# Designing a minibinder against a DjlA-type domain

The target was a co-chaperone DjlA N-terminal domain-containing protein from Clostridium bornimense, and the binder was a helical protein of 94 residues.

Target sequence: MFLKELNKDEAIAFTNLMSEFVLADEEVGKGEEALMERLYNEIGFPEEELVAVSFEDAINTIKSSSDRIKNIVYFELIKIGLADGEYNLDEVEFLQALGDNLEIARSKRIAFSNYYYKYSDVNVEESEEARKEVEDIINN

Starting binder sequence: MSKEFKESIEEIIEFIDEYGKEFNPEYKENAKKVLKKLKNGPKTITPGEEGILADLYFFALDEYDEEEIAEALYEFYEEIKEKNKKKKEEDEEE

Co-folded model of the target and the binder:
Amino acid sequence: MFLKELNKDEAIAFTNLMSEFVLADEEVGKGEEALMERLYNEIGFPEEELVAVSFEDAINTIKSSSDRIKNIVYFELIKIGLADGEYNLDEVEFLQALGDNLEIARSKRIAFSNYYYKYSDVNVEESEEARKEVEDIINN
Amino acid sequence: MSKEFKESIEEIIEFIDEYGKEFNPEYKENAKKVLKKLKNGPKTITPGEEGILADLYFFALDEYDEEEIAEALYEFYEEIKEKNKKKKEEDEEE
């Protein structure tokens, strides 16, 4: 839903961050693999255009983006970490470092955590209430 | 859950009440609900509940420099993850 807003450079950055994030967890589970496929489809760029870049280059690209894009990237990575029902400290450490690099306020990160607590069993695309709440967090 | 861990939960709740400037009121109450649920006995917790506990760990360690609270949260979090891993492995075995 929100990943459609990424331009090509941002999409390249996000897919590289996603790959680094998933590899931090030792291996990719089947739930994570299915979610990643859906996210690639949402992004909408051909796979051959989503070239490999360094983690540092990916971070720098998103750092130059709007606050909305930074929030989208952070929010969507949390979704991947939660995909298998296993959310480990290595993934959270990655997210905290990412939030620091993107200068995402602690209050915003808390709001995302609270959102996923409230809507852990809800697909954001299937609930107008969930969608409106996450839009408020991303925009504010 | 060990007796020592249960006593640590009350200290973590006091931490949340005292240092919750970065917590919104809803998050603060939800975090306390998760801790109280686990204090009363092991239950299945959702990924969102695990996320709350992990965030509390980093807030205690990095934001407030509360090393004792952070250590308690780390041990609790690792204990929950180990129990969930063992339960998942048993369900997936022949």

The site on the target combined helical surface, including Leu82, Leu89, Val92 and the stretch from Arg106 to Lys118, with a loop running from Asp84 to Asn88. The binder faced it with its second, third and fourth helices. All structures and binding effects described here were computed, and none was measured. Each variant carried substitutions in the binder and was compared with the incumbent, the best design up to that point.

## 1. F5Q and F59V

The pair F5Q and F59V was computed to be favorable and became the incumbent. Position 5, in helix 1, had no steady target contact with either residue. In helix 3, Phe59 had packed against the target's Arg106 and Ile110, whereas the smaller valine reached only Arg106. The binder's Asp55 also lost a hydrogen bond to the target's Gln96. These losses did not explain the gain.

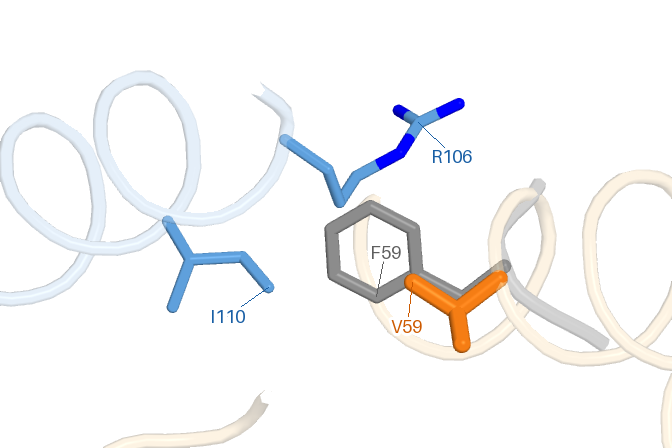
F59V is shown near Arg106 and Ile110, with the old side chain gray, the new one orange and target residues blue. Dashes in these pictures mark polar contacts in a single prediction; the text goes by what most predictions agree on, which may be fewer bonds.

## 2. G48L, E49F and E63A

The calculation strongly disfavored G48L, E49F and E63A together, and they were dropped. No reliable bound arrangement emerged. In the incumbent's helix 3, Gly48 had grazed the target's Leu82 and Tyr117, Glu49 had rested on Tyr117, and Glu63 had formed a salt bridge with Arg106. Added bulk near Tyr117, loss of the charge pair, or both could have been responsible.

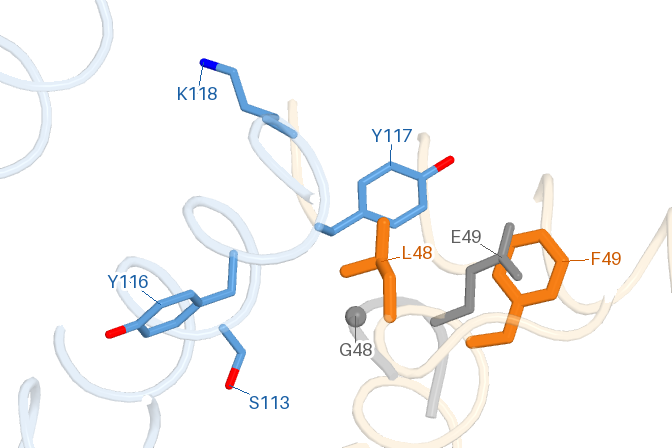
G48L and E49F are laid onto the earlier design's pose, beside the target's Ser113, Tyr116, Tyr117 and Lys118.

## 3. E26D and E49I

Combining E26D with E49I was expected to hurt badly, so the incumbent stayed. Again the binder could not be placed with confidence. Glu26, in helix 2, had formed a salt bridge with the target's Lys118 while lying near the like-charged Glu133. Aspartate keeps the charge but shortens its reach, and isoleucine put a branched, nonpolar group where Glu49 had met the target's Tyr117. Their effects could not be separated.

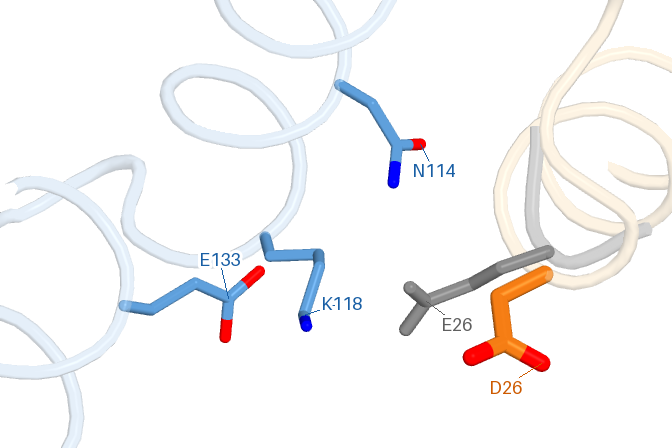
E26D is laid onto the earlier design's pose, near the target's Asn114, Lys118 and Glu133.

## 4. Y27F and D55Q

Y27F with D55Q was favored by the calculation and carried forward. In helix 2, Phe27 preserved the tyrosine's packing on the target's Ile110 and Asn114. In helix 3, Asp55 had hydrogen-bonded to the target's Ser113; the longer, neutral Gln55 bonded to Arg106 and lay against Arg109, Ile110 and Ser113. The binder's Asn24 also gained contacts with the target's Ile110 and Asn114. Glutamine's wider reach was a plausible, though unproven, source of the gain.

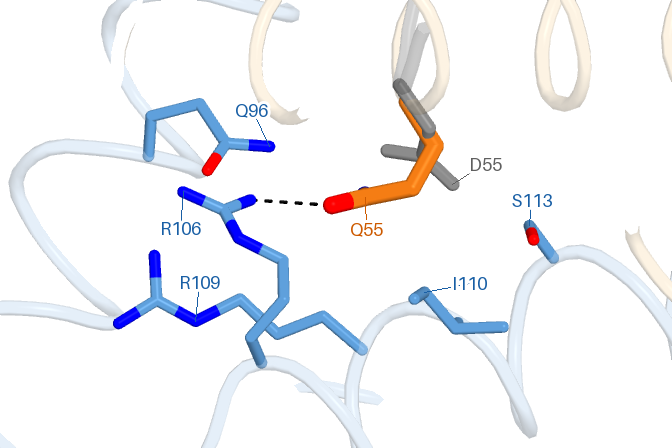
D55Q is shown with the target's Gln96, Arg106, Arg109, Ile110 and Ser113.

## 5. D65G

D65G was computed to be essentially neutral and was not kept. Neither residue at this loop position touched the target steadily, so losing the charge and adding flexibility apparently mattered little.

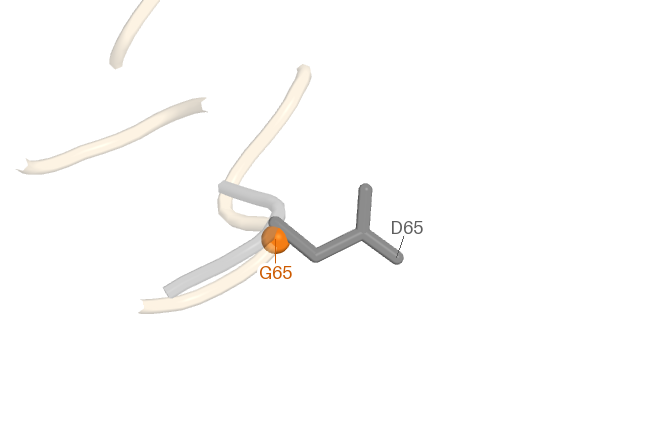
D65G is shown with no target residue close enough to draw.

## 6. P47L and E78F

P47L plus E78F was computed to be highly unfavorable and was discarded. Leu47, in helix 3, packed on the target's Leu82 and Gly85 just as proline had. In helix 4, Glu78 had brushed the target's Leu89, while phenylalanine found no steady partner. Such small contact changes did not account for so large a penalty.

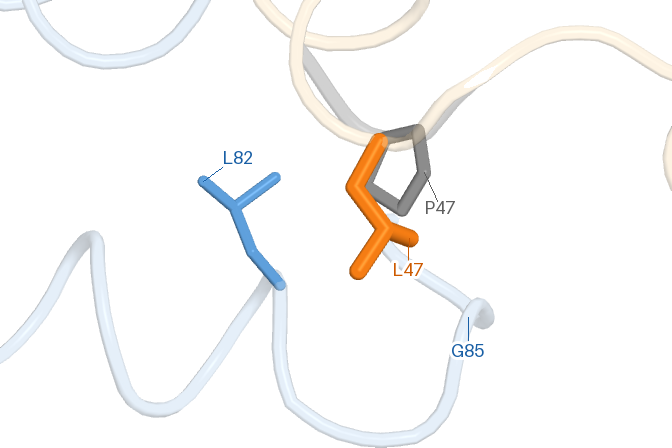
P47L is shown against the target's Leu82 and Gly85.

## 7. N30S and A54D

N30S and A54D together were strongly disfavored and were set aside. The calculation found no dependable binding position. Asn30, in helix 2, had hydrogen-bonded to the target's Asn114 and packed on Tyr117, and serine may have been too short to do both. Ala54, in helix 3, had sat against the target's Val92, where a carboxylate could be costly to shield from water.

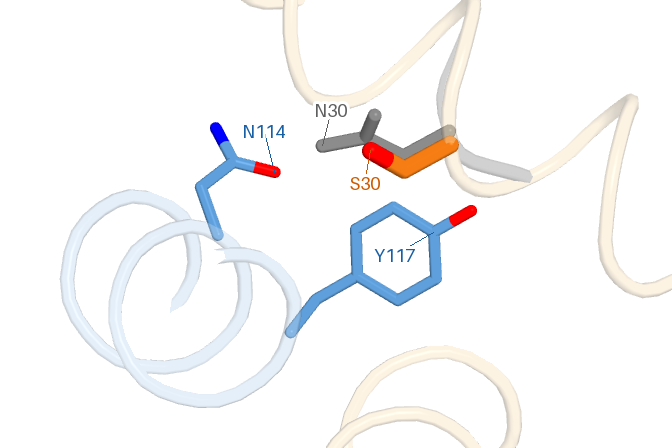
N30S is laid onto the earlier design's pose, beside the target's Asn114 and Tyr117.

## 8. G51V and K81I

G51V with K81I was expected to help, and this variant took over as incumbent. Gly51, in helix 3, had only skimmed the target's Tyr87 and Ser113, but valine packed against Leu82, Tyr87, Ser113 and Tyr116. Ile81, in helix 4, retained the lysine's contact with the target's Asn88. Filling a largely hydrophobic hollow at position 51 seemed the likelier explanation, although neither substitution was tested alone.

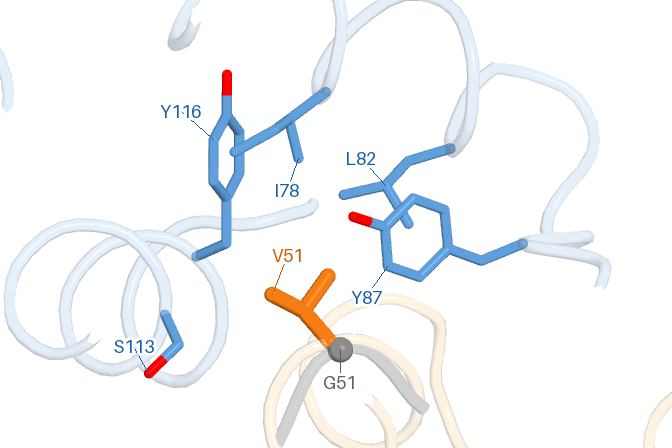
G51V is shown among the target's Ile78, Leu82, Tyr87, Ser113 and Tyr116.

## 9. T46N

The calculation was indifferent to T46N, and threonine remained. This exchange of small polar residues lay in the loop before helix 3, where neither made a lasting target contact.

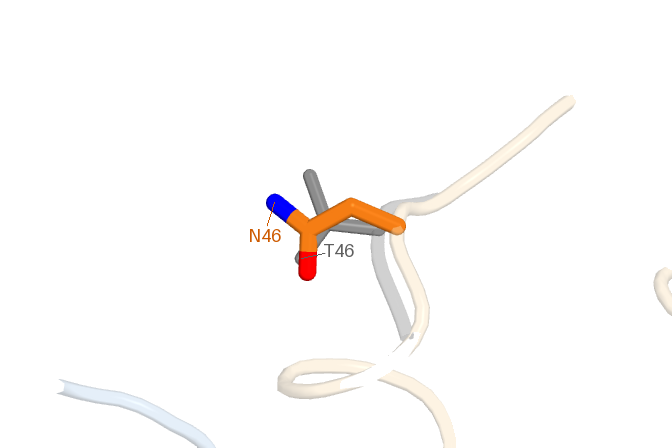
T46N is shown with no target residue within drawing range.

## 10. E92A

E92A was expected neither to help nor to hurt and was not adopted. Position 92, late in helix 4, had no steady target partner before or after. A salt bridge from the binder's Lys88 to the target's Asp84 disappeared, suggesting that this peripheral pair contributed little.

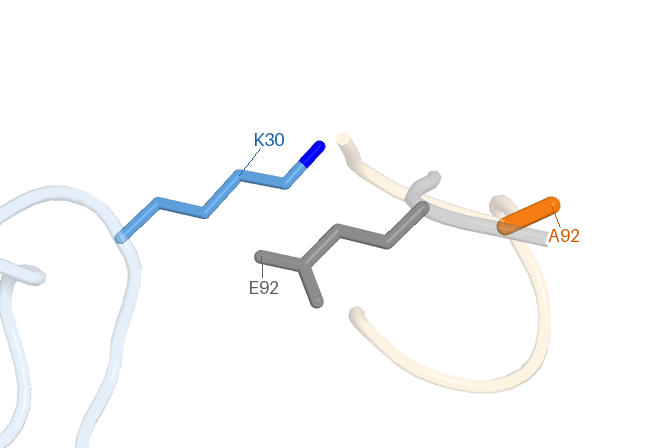
E92A is shown with the target's Lys30.

## 11. E63K and N84F

The calculation disfavored E63K with N84F, leaving the incumbent in place. Glu63 had packed on the target's Arg106 and formed a salt bridge with it; lysine did neither, as might be expected of a positive charge facing another. In helix 4, Phe84 lost the asparagine's faint contact with the target's Gly85. Charge reversal was the more evident suspect, consistent with variant 2, which also removed Glu63.

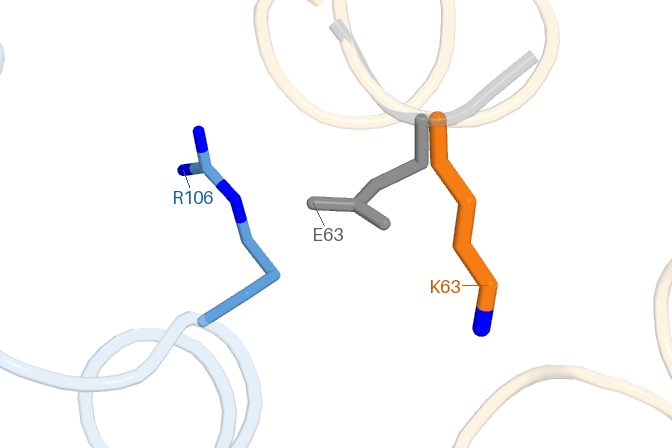
E63K is shown near the target's Arg106.

## 12. V34T and Q55L

V34T and Q55L were jointly computed to be unfavorable and went no further. Val34, in helix 2, had packed on the target's Tyr117, which the more polar threonine hardly reached. Leu55 kept only the target's Ile110 as a partner and could not replace glutamine's hydrogen bond to Arg106. The binder's Asp62 also lost its salt bridge to that arginine. Each substitution may have put the wrong polarity against its patch.

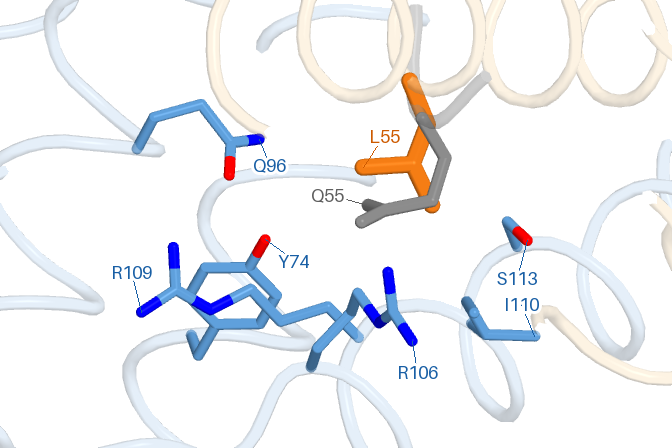
Q55L is shown with the target's Tyr74, Gln96, Arg106, Arg109, Ile110 and Ser113.

## 13. F23L and Y74T

F23L with Y74T made no appreciable computed difference and was not retained. Loop residue 23 stayed at the fringe of the target's Ile110. In helix 4, Thr74 gave up the tyrosine's packing on the target's Leu89, as did the binder's Tyr77. An aromatic ring at binder position 74 therefore seemed dispensable.

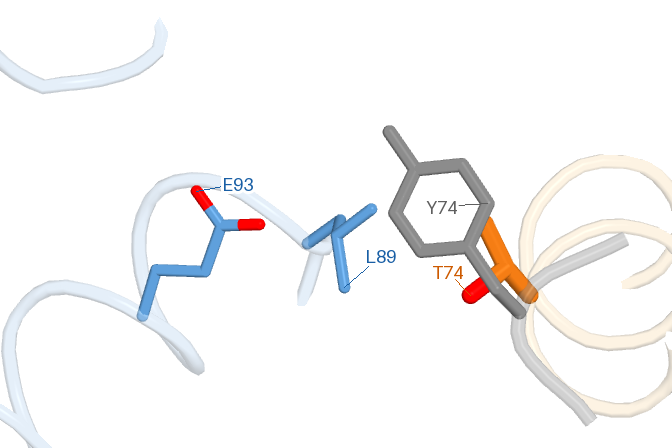
Y74T in the binder is shown near the target's Leu89 and Glu93.

## 14. E50Q, Y74R and E78K

The combination of E50Q, Y74R and E78K was favored by the calculation and became the incumbent. Gln50, in helix 3, kept the glutamate's packing on the target's Tyr87 and its hydrogen bond to that residue's backbone. Arg74 and Lys78 both maintained packing on the target's Leu89, and Arg74 added a salt bridge to Glu93. All three substitutions made the binder more positive, which probably suited a region containing the target's Glu86 and Glu93.

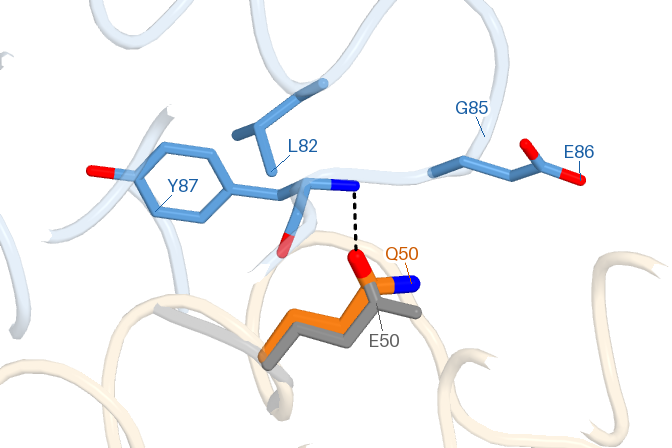
E50Q is shown with the target's Leu82, Gly85, Glu86 and Tyr87.

## 15. V51A, Q55R and F58E

V51A, Q55R and F58E together were expected to hurt severely, and none was kept. Of the target residues that valine had touched, Ala51 retained only Leu82. Arg55 hydrogen-bonded to the target's Tyr74 and Ser113 but brought its charge close to Arg109, and the binder's Asp62 lost its bridge to Arg106. Glu58, also in helix 3, still met the target's Val92 and Gln96 but no longer Glu93. A reopened hollow and charge repulsion were both plausible causes.

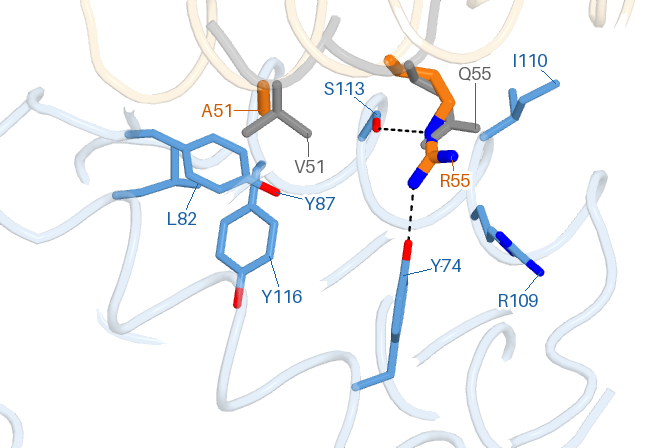
Q55R and V51A are shown with target residues including Leu82, Tyr87, Arg109, Ser113 and Tyr116.

## 16. Y77H

Y77H was computed to be favorable and was carried forward. Tyr77, in helix 4, had packed on the target's Tyr87, Asn88, Leu89 and Val92 and hydrogen-bonded to the Tyr87 backbone. Histidine kept only that bond and the Leu89 contact. Meanwhile, the binder's Pro47, Gln50 and Ala54 gained contacts with the target's Gly85, Glu86 and Tyr87, respectively, although some packing elsewhere was lost. The smaller ring may have let helix 3 settle against the target loop.

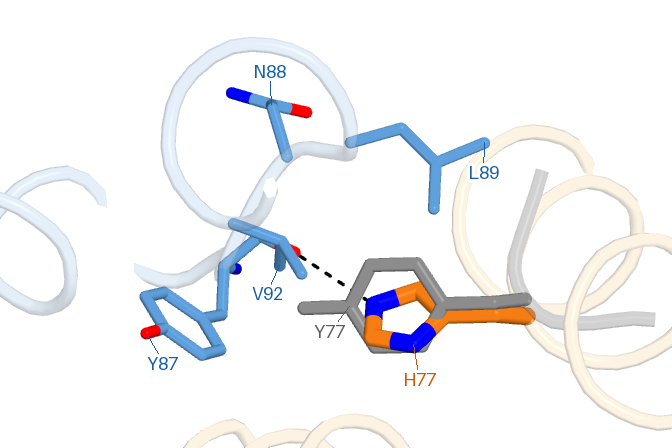
Y77H is shown with the target's Tyr87, Asn88, Leu89 and Val92.

## 17. N24P, T46N and F58E

N24P, T46N and F58E were computed to be about neutral together, so the incumbent stood. In the loop before helix 2, Pro24 kept packing on the target's Ile110 but lost the hydrogen bond to Asn114. Asn46 made no steady contact. Glu58 traded packing on the target's Val92 for salt bridges with Arg106 and Arg109. Gains and losses may have cancelled, and F58E now seemed a less likely cause of the penalty in variant 15.

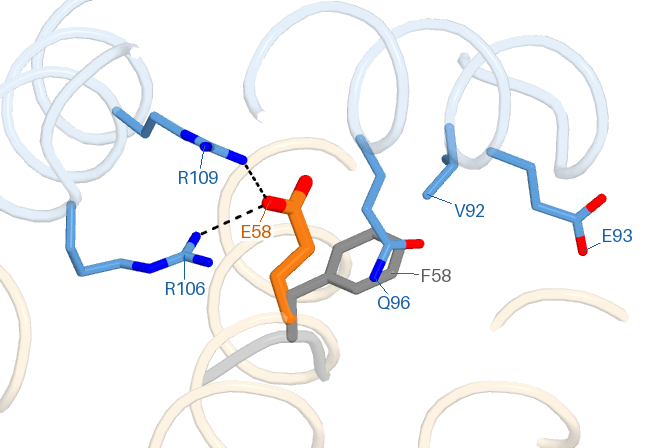
F58E is shown with the target's Val92, Glu93, Gln96, Arg106 and Arg109.

## 18. K33N, A54E and F58L

The set K33N, A54E and F58L was disfavored by the calculation and dropped. Residue 33, in helix 2, stayed marginal to the target's Tyr117, and Leu58 preserved packing on Val92 and Gln96. Glu54 kept alanine's contacts and added a hydrogen bond to the target's Tyr87, but the binder's Pro47 and Gln50 lost contacts with the target's Gly85 and Glu86. As in variant 7, an acid at position 54 may have fitted poorly beside the target's Val92.

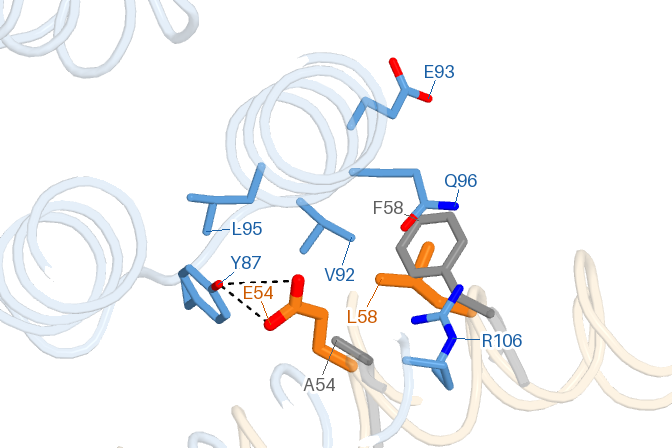
F58L and A54E are shown with target residues including Tyr87, Val92, Leu95 and Gln96.

## 19. P47L

P47L by itself was expected to hurt, and proline was retained. Leucine still packed on the target's Leu82 and Gly85 and also reached Glu86. However, the binder's Gln50 lost its hydrogen bonds to the target's Glu86 and Tyr87 backbone, and Ala54 lost contact with Tyr87. Proline suits the start of a helix and may have held helix 3 in position, which could also partly explain variant 6.

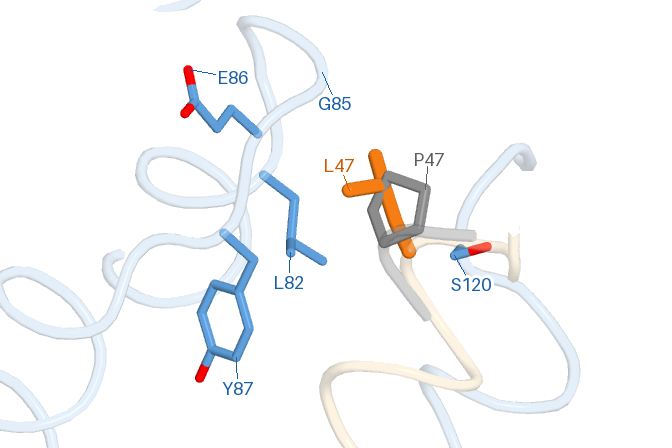
P47L is shown with the target's Leu82, Gly85, Glu86, Tyr87 and Ser120.

## The resulting design

The best design overall was variant 16, which carried F5Q, Y27F, E50Q, G51V, D55Q, F59V, Y74R, Y77H, E78K and K81I. It was computed to be far more favorable than the start, with a confidently predicted interface.

Final binder sequence: MSKEQKESIEEIIEFIDEYGKEFNPEFKENAKKVLKKLKNGPKTITPGEQVILAQLYFVALDEYDEEEIAEALREFHKEIIEKNKKKKEEDEEE

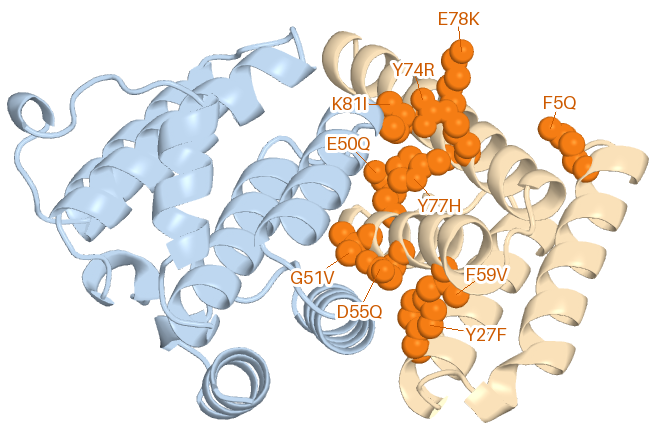
The final complex is shown with the target pale blue, the binder pale orange and side chains that differ from the start as orange spheres.

## What the predictions favored

Binder helix 3 carried the center of the modelled interface. The predictions favored proline at position 47, valine at 51 to fill the hollow by the target's Leu82, Tyr87 and Tyr116, and alanine at 54 against Val92. Facing the target's Arg106, they favored neutral, hydrogen-bonding glutamine at binder position 55 and acids at 62 and 63. Position 58 appeared more tolerant.

Along the target's loop and the helix after it, the preferred binder used Gln50 and His77 to bond to the Tyr87 backbone. Its Arg74 and Lys78 lay against the target's Leu89, with the arginine also pairing with Glu93. On the other flank, the binder's Glu26, Phe27, Asn30, Val34 and Glu49 covered the target's Ile110, Asn114, Tyr117 and Lys118.

The predictions argued against leucine at binder position 47, large hydrophobic residues at 48 and 49, shrinking 51, acids at 54, leucine at 55 and positive charges facing the target's arginines. Of the substitutions that shifted the outcome, only Y77H and P47L were tested alone, so the other preferences remained inferences from combinations.